Q: What are the sequences?

A: The target, a PRC-barrel domain containing protein: MTVTFTDDDEGKVVVDASGNTLGLVTQIEGDTAYVDPDPSLTETIKADMGWADTESDEYTVDETAVETKASEKLHLRGNL

The starting antibody Fv: VH: EVQLAESGGGLVQPGGSLRLSCAASGFTLSSYFMHWVRQVTGNGLEWVSTIAKKGSTYYSDSVKGRFTVSRENAKNALFLQINGLRAGDTAVYYCARVVTRTGRPSDLWGRGTLVTVSS VL: DIQMTQSPSSLSASLGDRVTITCRASQTISSYLNWYQQKPGKAPKLLIYGASSLQIGVPSRFSGSGSGTDFTLTISSLQPEDFATYYCQQSYLVRRLTFGQGTRLEIK

A model of the two together, with the target as the first chain:
């Protein structure tokens, strides 16, 4: 089963399967959520999540990475 | 110059309604999350509602079902329709802009507009 | 829902004093905590965002620290204009904001 992003997902907290905070959703575009990474995440952890930096420093999560949607959170599959 | 200005407050009877306005100047209001926050005289700040950039709305439990936040992009203005007013709704109402830096702070507040619900 | 508890509720202090105000969240908010100053009859003014970042135009005698659930605002040497009420605010759940109850700082 896959989730579907809607405009209501803007502003949600992104967490991993253990509940660790990964960042906040800043924008939803189609099947992509743009994320402002949690300040505590290291560059190594960001790289491990597939958040390799582009010229714009934009970090994304697609719908397939999401296990479940809650009212205030997106729960990703897997852990840091 | 960047500012927010609230208006529309006043004296109202219990069960009555008011429409509060928040006019933005110097920036595009729809590019930001916006909050309504209220404060009873001499007391703390209480979040009331939020409107997201794309128009999704959220409300505190104390006002849900009675208050409606909206935005008119052509007027660059935010509104709060406040219905079914009770004595506990007496407060100064602020609108506040949210910026997308760490902490998602409210960096800009209006001066507030007073709502008084007579007993 | 995230409760924010400030300590103390009020305090008296003298010019030049170091003052520390604490804020505790009922669950982790990471670093998504902001501090506001409010003077009577005025709107709140942002001081510290993201737990420790100083808002532009705010004097360097203000500082913030903490992460998770426990946060601190420090004023290193009180000035006359610092007598005000201070609020912490979590924005971890930006769609369910909560504020601390406030700390009133008075001149001794």
């Amino acid at each position: 089963m896959t989730v579907t992003f809607t405009d209501d997902d803007e502003g949600k907290v992104v967490v991993d399967a253990s509940g660790n905070t990964l960042g906040l959703v800043t924008q939803i575009e189609g099947d992509t959520a743009y994320v402002d990474p949690d300040p505590s995440l290291t560059e190594t952890i960001k790289a491990d999540m597939g958040w390799a930096d582009t010229e714009s420093d934009e970090y994304t999560v697609d719908e397939t990475a999401v296990e479940t949607k809650a009212s205030e959170k997106l729960h990703l599959r897997g852990n840091l | 110059e960047v500012q927010l200005a609230e208006s529309g407050g006043g004296l109202v009877q219990p069960g009555g309604s008011l429409r509060l306005s928040c006019a933005a100047s110097g920036f595009t209001l729809s590019s930001y999350f916006m909050h309504w926050v209220r404060q009873v005289t001499g007391n703390g700040l209480e979040w009331v509602s939020t409107i997201a950039k794309k128009g999704s709305t959220y409300y505190s439990d104390s006002v849900k079902g009675r208050f409606t936040v909206s935005r008119e992009n052509a007027k660059n203005a935010l509104f709060l329709q406040i219905n079914g007013l009770r004595a506990g709704d007496t407060a100064v109402y602020y609108c506040a802009r949210v910026v997308t830096r760490t902490g998602r702070p409210s960096d800009l507040w209006g001066r507030g507009t007073l709502v008084t619900v007579s007993s | 829902d995230i409760q924010m508890t400030q300590s103390p509720s009020s305090l008296s202090a003298s010019l030049g004093d170091r003052v520390t105000i604490t804020c505790r969240a009922s669950q982790t908010i990471s670093s998504y905590l902001n501090w506001y100053q409010q003077k009577p009859g005025k709107a709140p003014k942002l001081l510290i965002y993201g737990a420790s970042s100083l808002q532009i135009g705010v004097p360097s005698r203000f500082s913030g620290s903490g992460s998770g659930t426990d946060f601190t605002l420090t004023i290193s040497s009180l000035q006359p204009e610092d007598f005000a009420t201070y609020y912490c605010q979590q924005s971890y759940l930006v769609r369910r904001l909560t504020f601390g109850q406030g700390t009133r700082l008075e001149i001794k």

Q: Where is the site?

A: It spans target Asp7 to Val13, Thr21 to Ile28, Asp36 to Pro39, and Glu72, mixing acidic side chains with strands and small nonpolar patches. Antibody residues are marked VH or VL and numbered sequentially along each chain; unmarked residues belong to the target. All structures and binding outcomes here are computed predictions, not measurements.

Q: What does the first round, VL Tyr32Leu, do?

A: It is predicted to impair binding severely. The CDR-L1 tyrosine rests against Leu24, whereas the leucine variant has no reliable pose. A branched side chain may be a poor substitute for a broad ring.

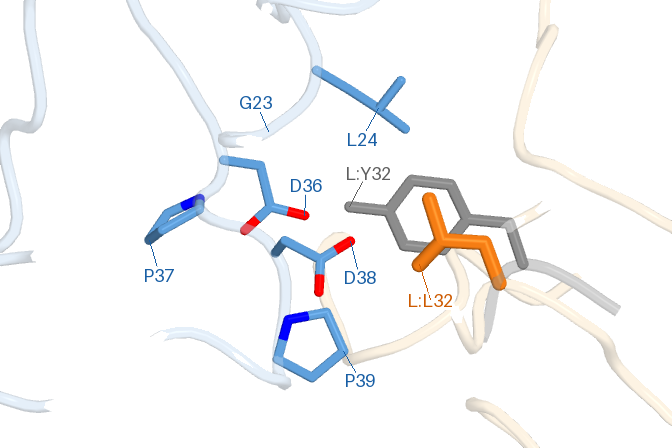
VL Tyr32Leu near target Leu24, Asp38 and Pro39, with the old side chain gray, the new one orange and target residues blue. Throughout, dashed lines are the polar contacts of just the one model drawn; the text goes by what most predictions agree on, which may be fewer bonds.

Q: And VL Tyr92Lys?

A: The calculation strongly disfavors it. This CDR-L3 tyrosine lies against Val13 and Thr21 and hydrogen-bonds to the latter. With lysine, the complex cannot be placed with confidence, plausibly because a flexible, charged chain covers that uncharged patch poorly.

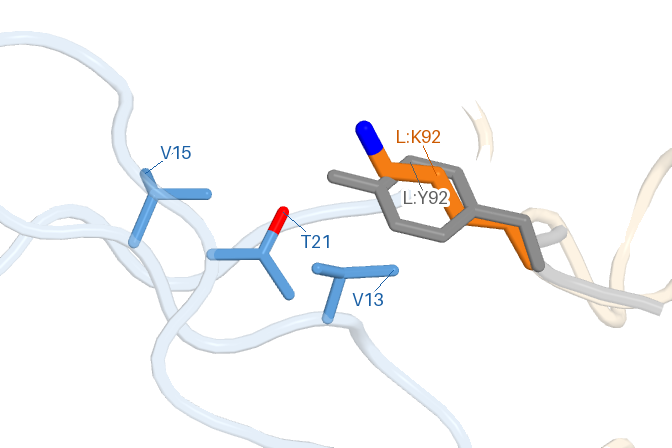
VL Tyr92Lys, overlaid on the earlier pose, near target Val13, Val15 and Thr21.

Q: What about VH Phe33Asn?

A: It is expected to reduce affinity sharply. The CDR-H1 phenylalanine covers Glu10 and Gly11, where the lack of a glycine side chain lets a ring approach the backbone. Asparagine probably cannot fill that space, and no dependable pose emerges.

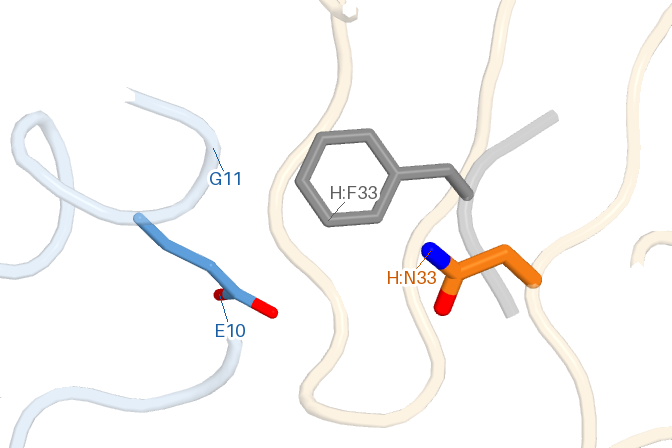
VH Phe33Asn beside target Glu10 and Gly11.

Q: How does VL Leu93Arg fare?

A: It is predicted to be very damaging. The CDR-L3 leucine touches Glu72, so arginine might seem a natural partner, yet the variant's pose is uncertain. The contacts do not explain why.

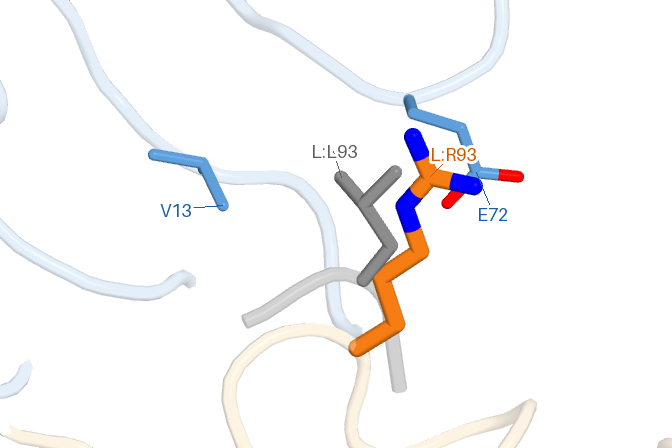
VL Leu93Arg near target Val13 and Glu72.

Q: And VL Tyr92Gln/Arg95Ile?

A: The pair is predicted to diminish binding greatly, leaving no trustworthy pose. It removes both the ring on Val13 and Thr21 and an arginine that hydrogen-bonds to the backbones of Asp8 and Ser71. Either loss could matter. The starting design remains the current lead.

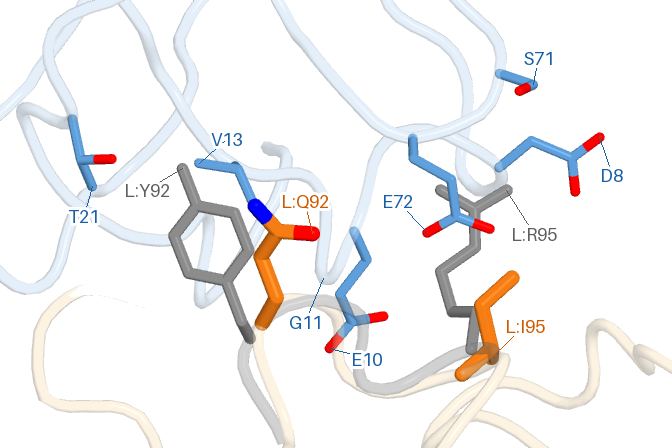
VL Tyr92Gln/Arg95Ile, overlaid on the earlier pose, near target Asp8, Val13, Thr21 and Ser71.

Q: What does VH Ala52Val do?

A: It is expected to enhance affinity, and this variant becomes the current lead. The CDR-H2 alanine only grazes Glu10, while valine sits against it, suggesting that two extra methyl groups fill a gap. Hydrogen bonds also appear from VH Tyr58 to Asp8, VL Tyr32 to Asp38 and VL Arg95 to the Glu10 backbone, though VH Lys54 loses one to Ile28.

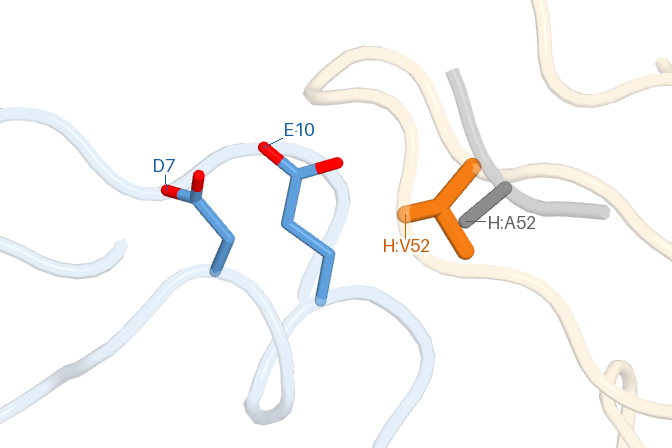
VH Ala52Val near target Asp7 and Glu10.

Q: And VH Val52Lys?

A: That is strongly disfavored by the calculation, so valine stays. Lysine still touches Glu10 and adds hydrogen bonds to the backbones of Asp8 and Glu10. However, neighboring VH Lys54 loses its backbone hydrogen bond to Glu10 and trades a salt bridge with Glu29 for one with Asp7. The long, charged side chain may disturb a loop that accommodates compact valine.

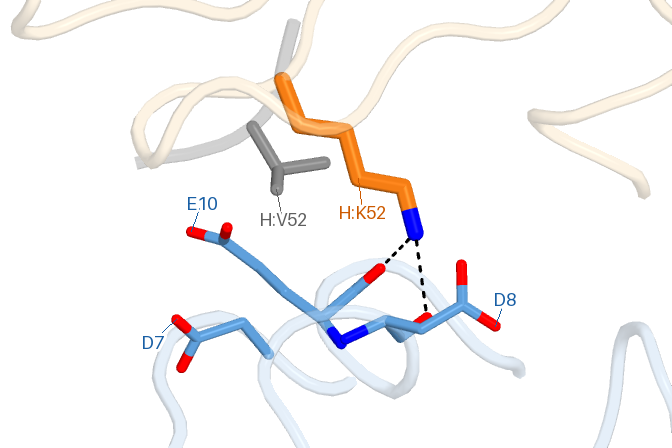
VH Val52Lys near target Asp7, Asp8 and Glu10.

Q: What happens with VH Thr100Asp and VL Tyr92Asn together?

A: They are predicted to impair binding. In CDR-H3, threonine's contact with Asp36 gives way to aspartate's with Thr26. In CDR-L3, asparagine merely brushes Val13 and loses Thr21. Both the missing ring and an added negative charge near an acidic surface are plausible causes.

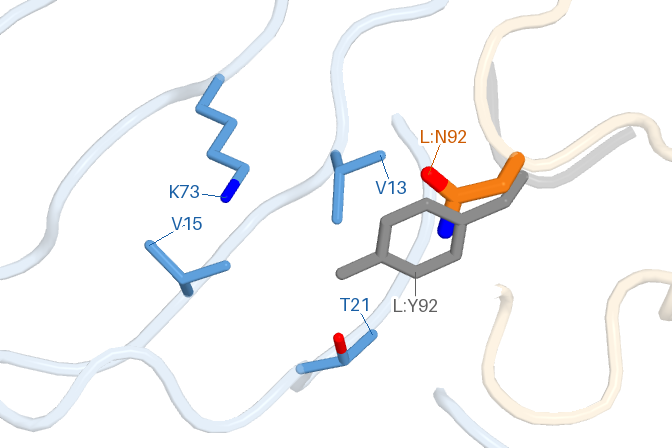
VL Tyr92Asn near target Val13, Val15 and Thr21.

Q: How about VH Ser31Asn/Tyr58Thr?

A: This pair is predicted to boost binding, and both replacements enter the current lead. VH position 31 has no lasting target contact before or after. Threonine gives up the tyrosine's hydrogen bonds to Asp8, while VH Ser56 settles against Asp7 and Asp8. CDR-H2 may sit closer as a result, but neither replacement can be credited alone.

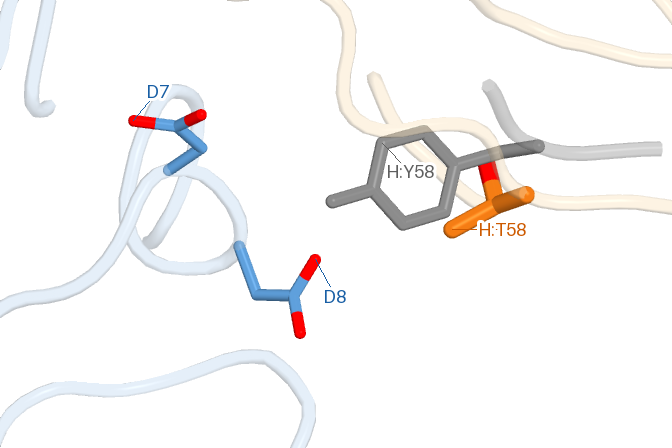
VH Tyr58Thr near target Asp7 and Asp8.

Q: And VH Phe33Thr?

A: It is expected to reduce affinity greatly. Threonine hardly reaches Glu10 and leaves Gly11 uncovered, while VH Arg104 loses its packing against Leu24. A new salt bridge from VH Arg101 to Asp36 does not compensate. As with asparagine, a small polar residue seems unable to replace the ring.

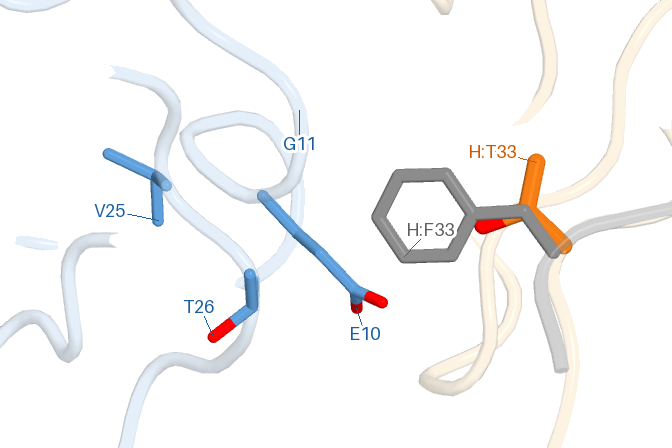
VH Phe33Thr near target Glu10, Gly11, Val25 and Thr26.

Q: What does VH Ser56Lys bring?

A: It is predicted to diminish binding. The CDR-H2 serine touches Asp7 and Asp8 and hydrogen-bonds to Asp8. Lysine forms a salt bridge with Asp8 but loses Asp7, so a close fit may be worth more here than a charge pair.

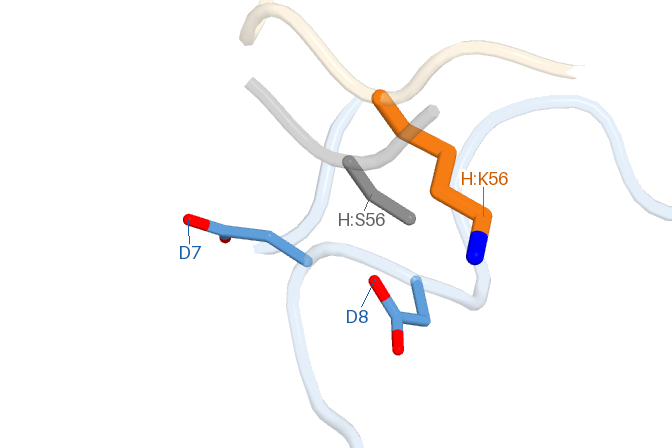
VH Ser56Lys beside target Asp7 and Asp8.

Q: And VL Ser91Pro?

A: It is predicted to be advantageous and joins the current lead. Neither residue keeps steady contact with the target, so proline may act by restraining CDR-L3. VL Tyr32 now packs against Asp38 and Pro39, VH Arg104 gains a hydrogen bond to the Gly11 backbone, and VL Arg95 no longer lies near the like-charged Lys12.

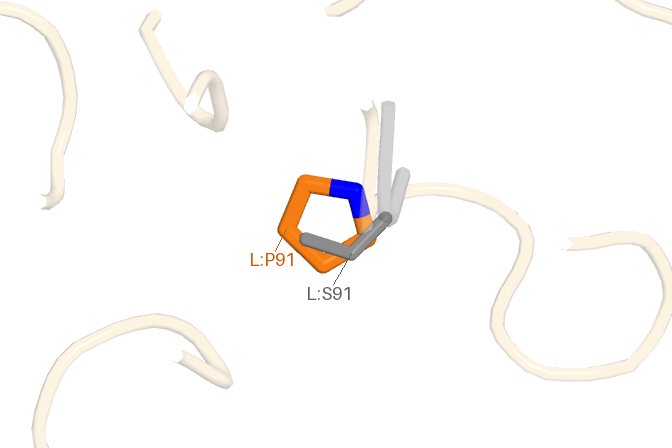
VL Ser91Pro, with no target residue close enough to be drawn.

Q: What about VL Tyr32Phe?

A: It is predicted to be tolerated, with essentially no change, so the current lead keeps tyrosine. Both rings contact Leu24, Asp38 and Pro39. Taken with the leucine result, this suggests that the ring matters and the hydroxyl is dispensable.

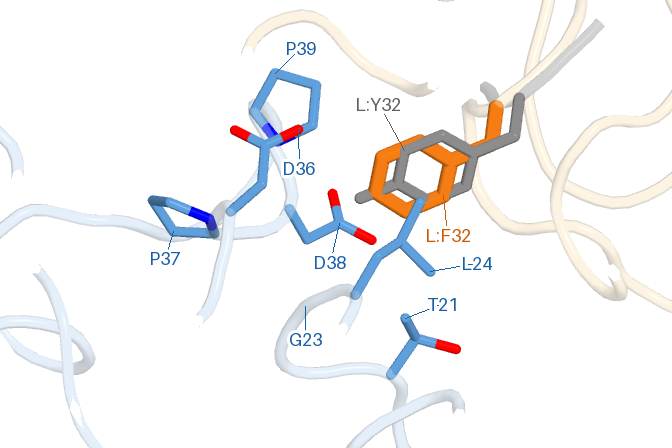
VL Tyr32Phe near target Leu24, Asp38 and Pro39.

Q: And VH Arg104Lys?

A: The calculation disfavors it. The CDR-H3 arginine lies against Gly11 and Leu24 and hydrogen-bonds to the backbones of Gly11 and Val25. Lysine keeps the charge but holds no steady contact, probably because it lacks the flat guanidinium group and its multiple donors.

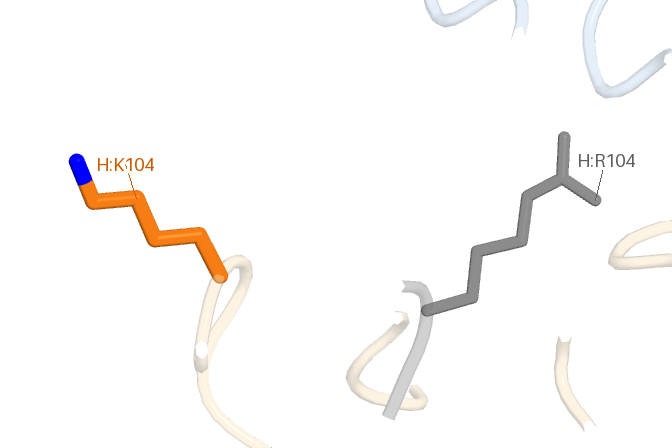
VH Arg104Lys, with the old binder overlaid on the new pose and no target residue close enough to be drawn.

Q: How does VH Thr100Leu with VL Arg95Pro fare?

A: The combination is predicted to impair binding severely, and the pose becomes unreliable. The threonine contacts Thr26, while the arginine by now only skims Asp8 and Glu72. Leucine might crowd the interface or proline might distort CDR-L3, but their effects cannot be separated.

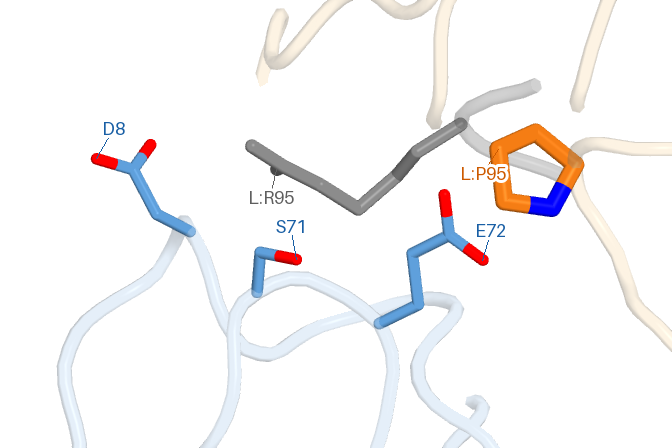
VL Arg95Pro near target Asp8, Ser71 and Glu72.

Q: Which design is best overall?

A: The one carrying VH Ser31Asn/Ala52Val/Tyr58Thr and VL Ser91Pro, which has a confidently modelled interface and is predicted to bind far better than the start.

Its sequence: VH: EVQLAESGGGLVQPGGSLRLSCAASGFTLSNYFMHWVRQVTGNGLEWVSTIVKKGSTTYSDSVKGRFTVSRENAKNALFLQINGLRAGDTAVYYCARVVTRTGRPSDLWGRGTLVTVSS VL: DIQMTQSPSSLSASLGDRVTITCRASQTISSYLNWYQQKPGKAPKLLIYGASSLQIGVPSRFSGSGSGTDFTLTISSLQPEDFATYYCQQPYLVRRLTFGQGTRLEIK

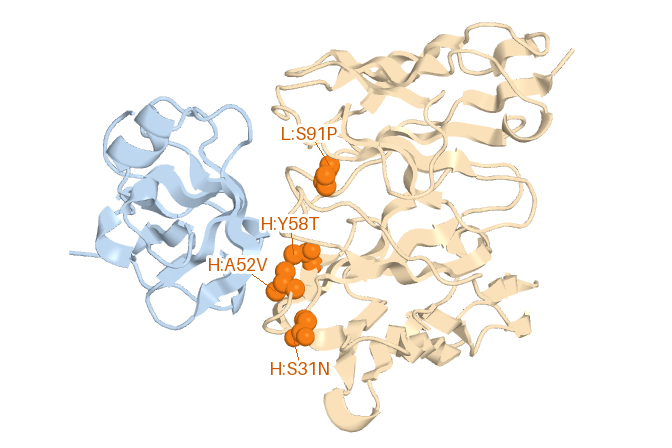
The whole final complex, with the target pale blue, the binder pale orange and side chains that differ from the start as orange spheres.

Q: What does this target want from a binder?

A: The predictions favor aromatic rings at three places: VH Phe33 over Glu10 and Gly11, tyrosine or phenylalanine at VL 32 against Leu24, Asp38 and Pro39, and VL Tyr92 on Val13 and Thr21. They also favor VH Arg104 bonding to the target backbone, compact VH Val52 against Glu10, and small, polar VH Ser56 at Asp7 and Asp8. Away from direct contact, VL Pro91 is favored, as are VH Asn31 and VH Thr58 together.

The calculations argue against replacing those rings with nonaromatic residues, or VH Arg104 with lysine. They also discourage adding positive charge simply because the target is acidic: lysine at VH 52 or VH 56 and arginine at VL 93 are all predicted to diminish binding.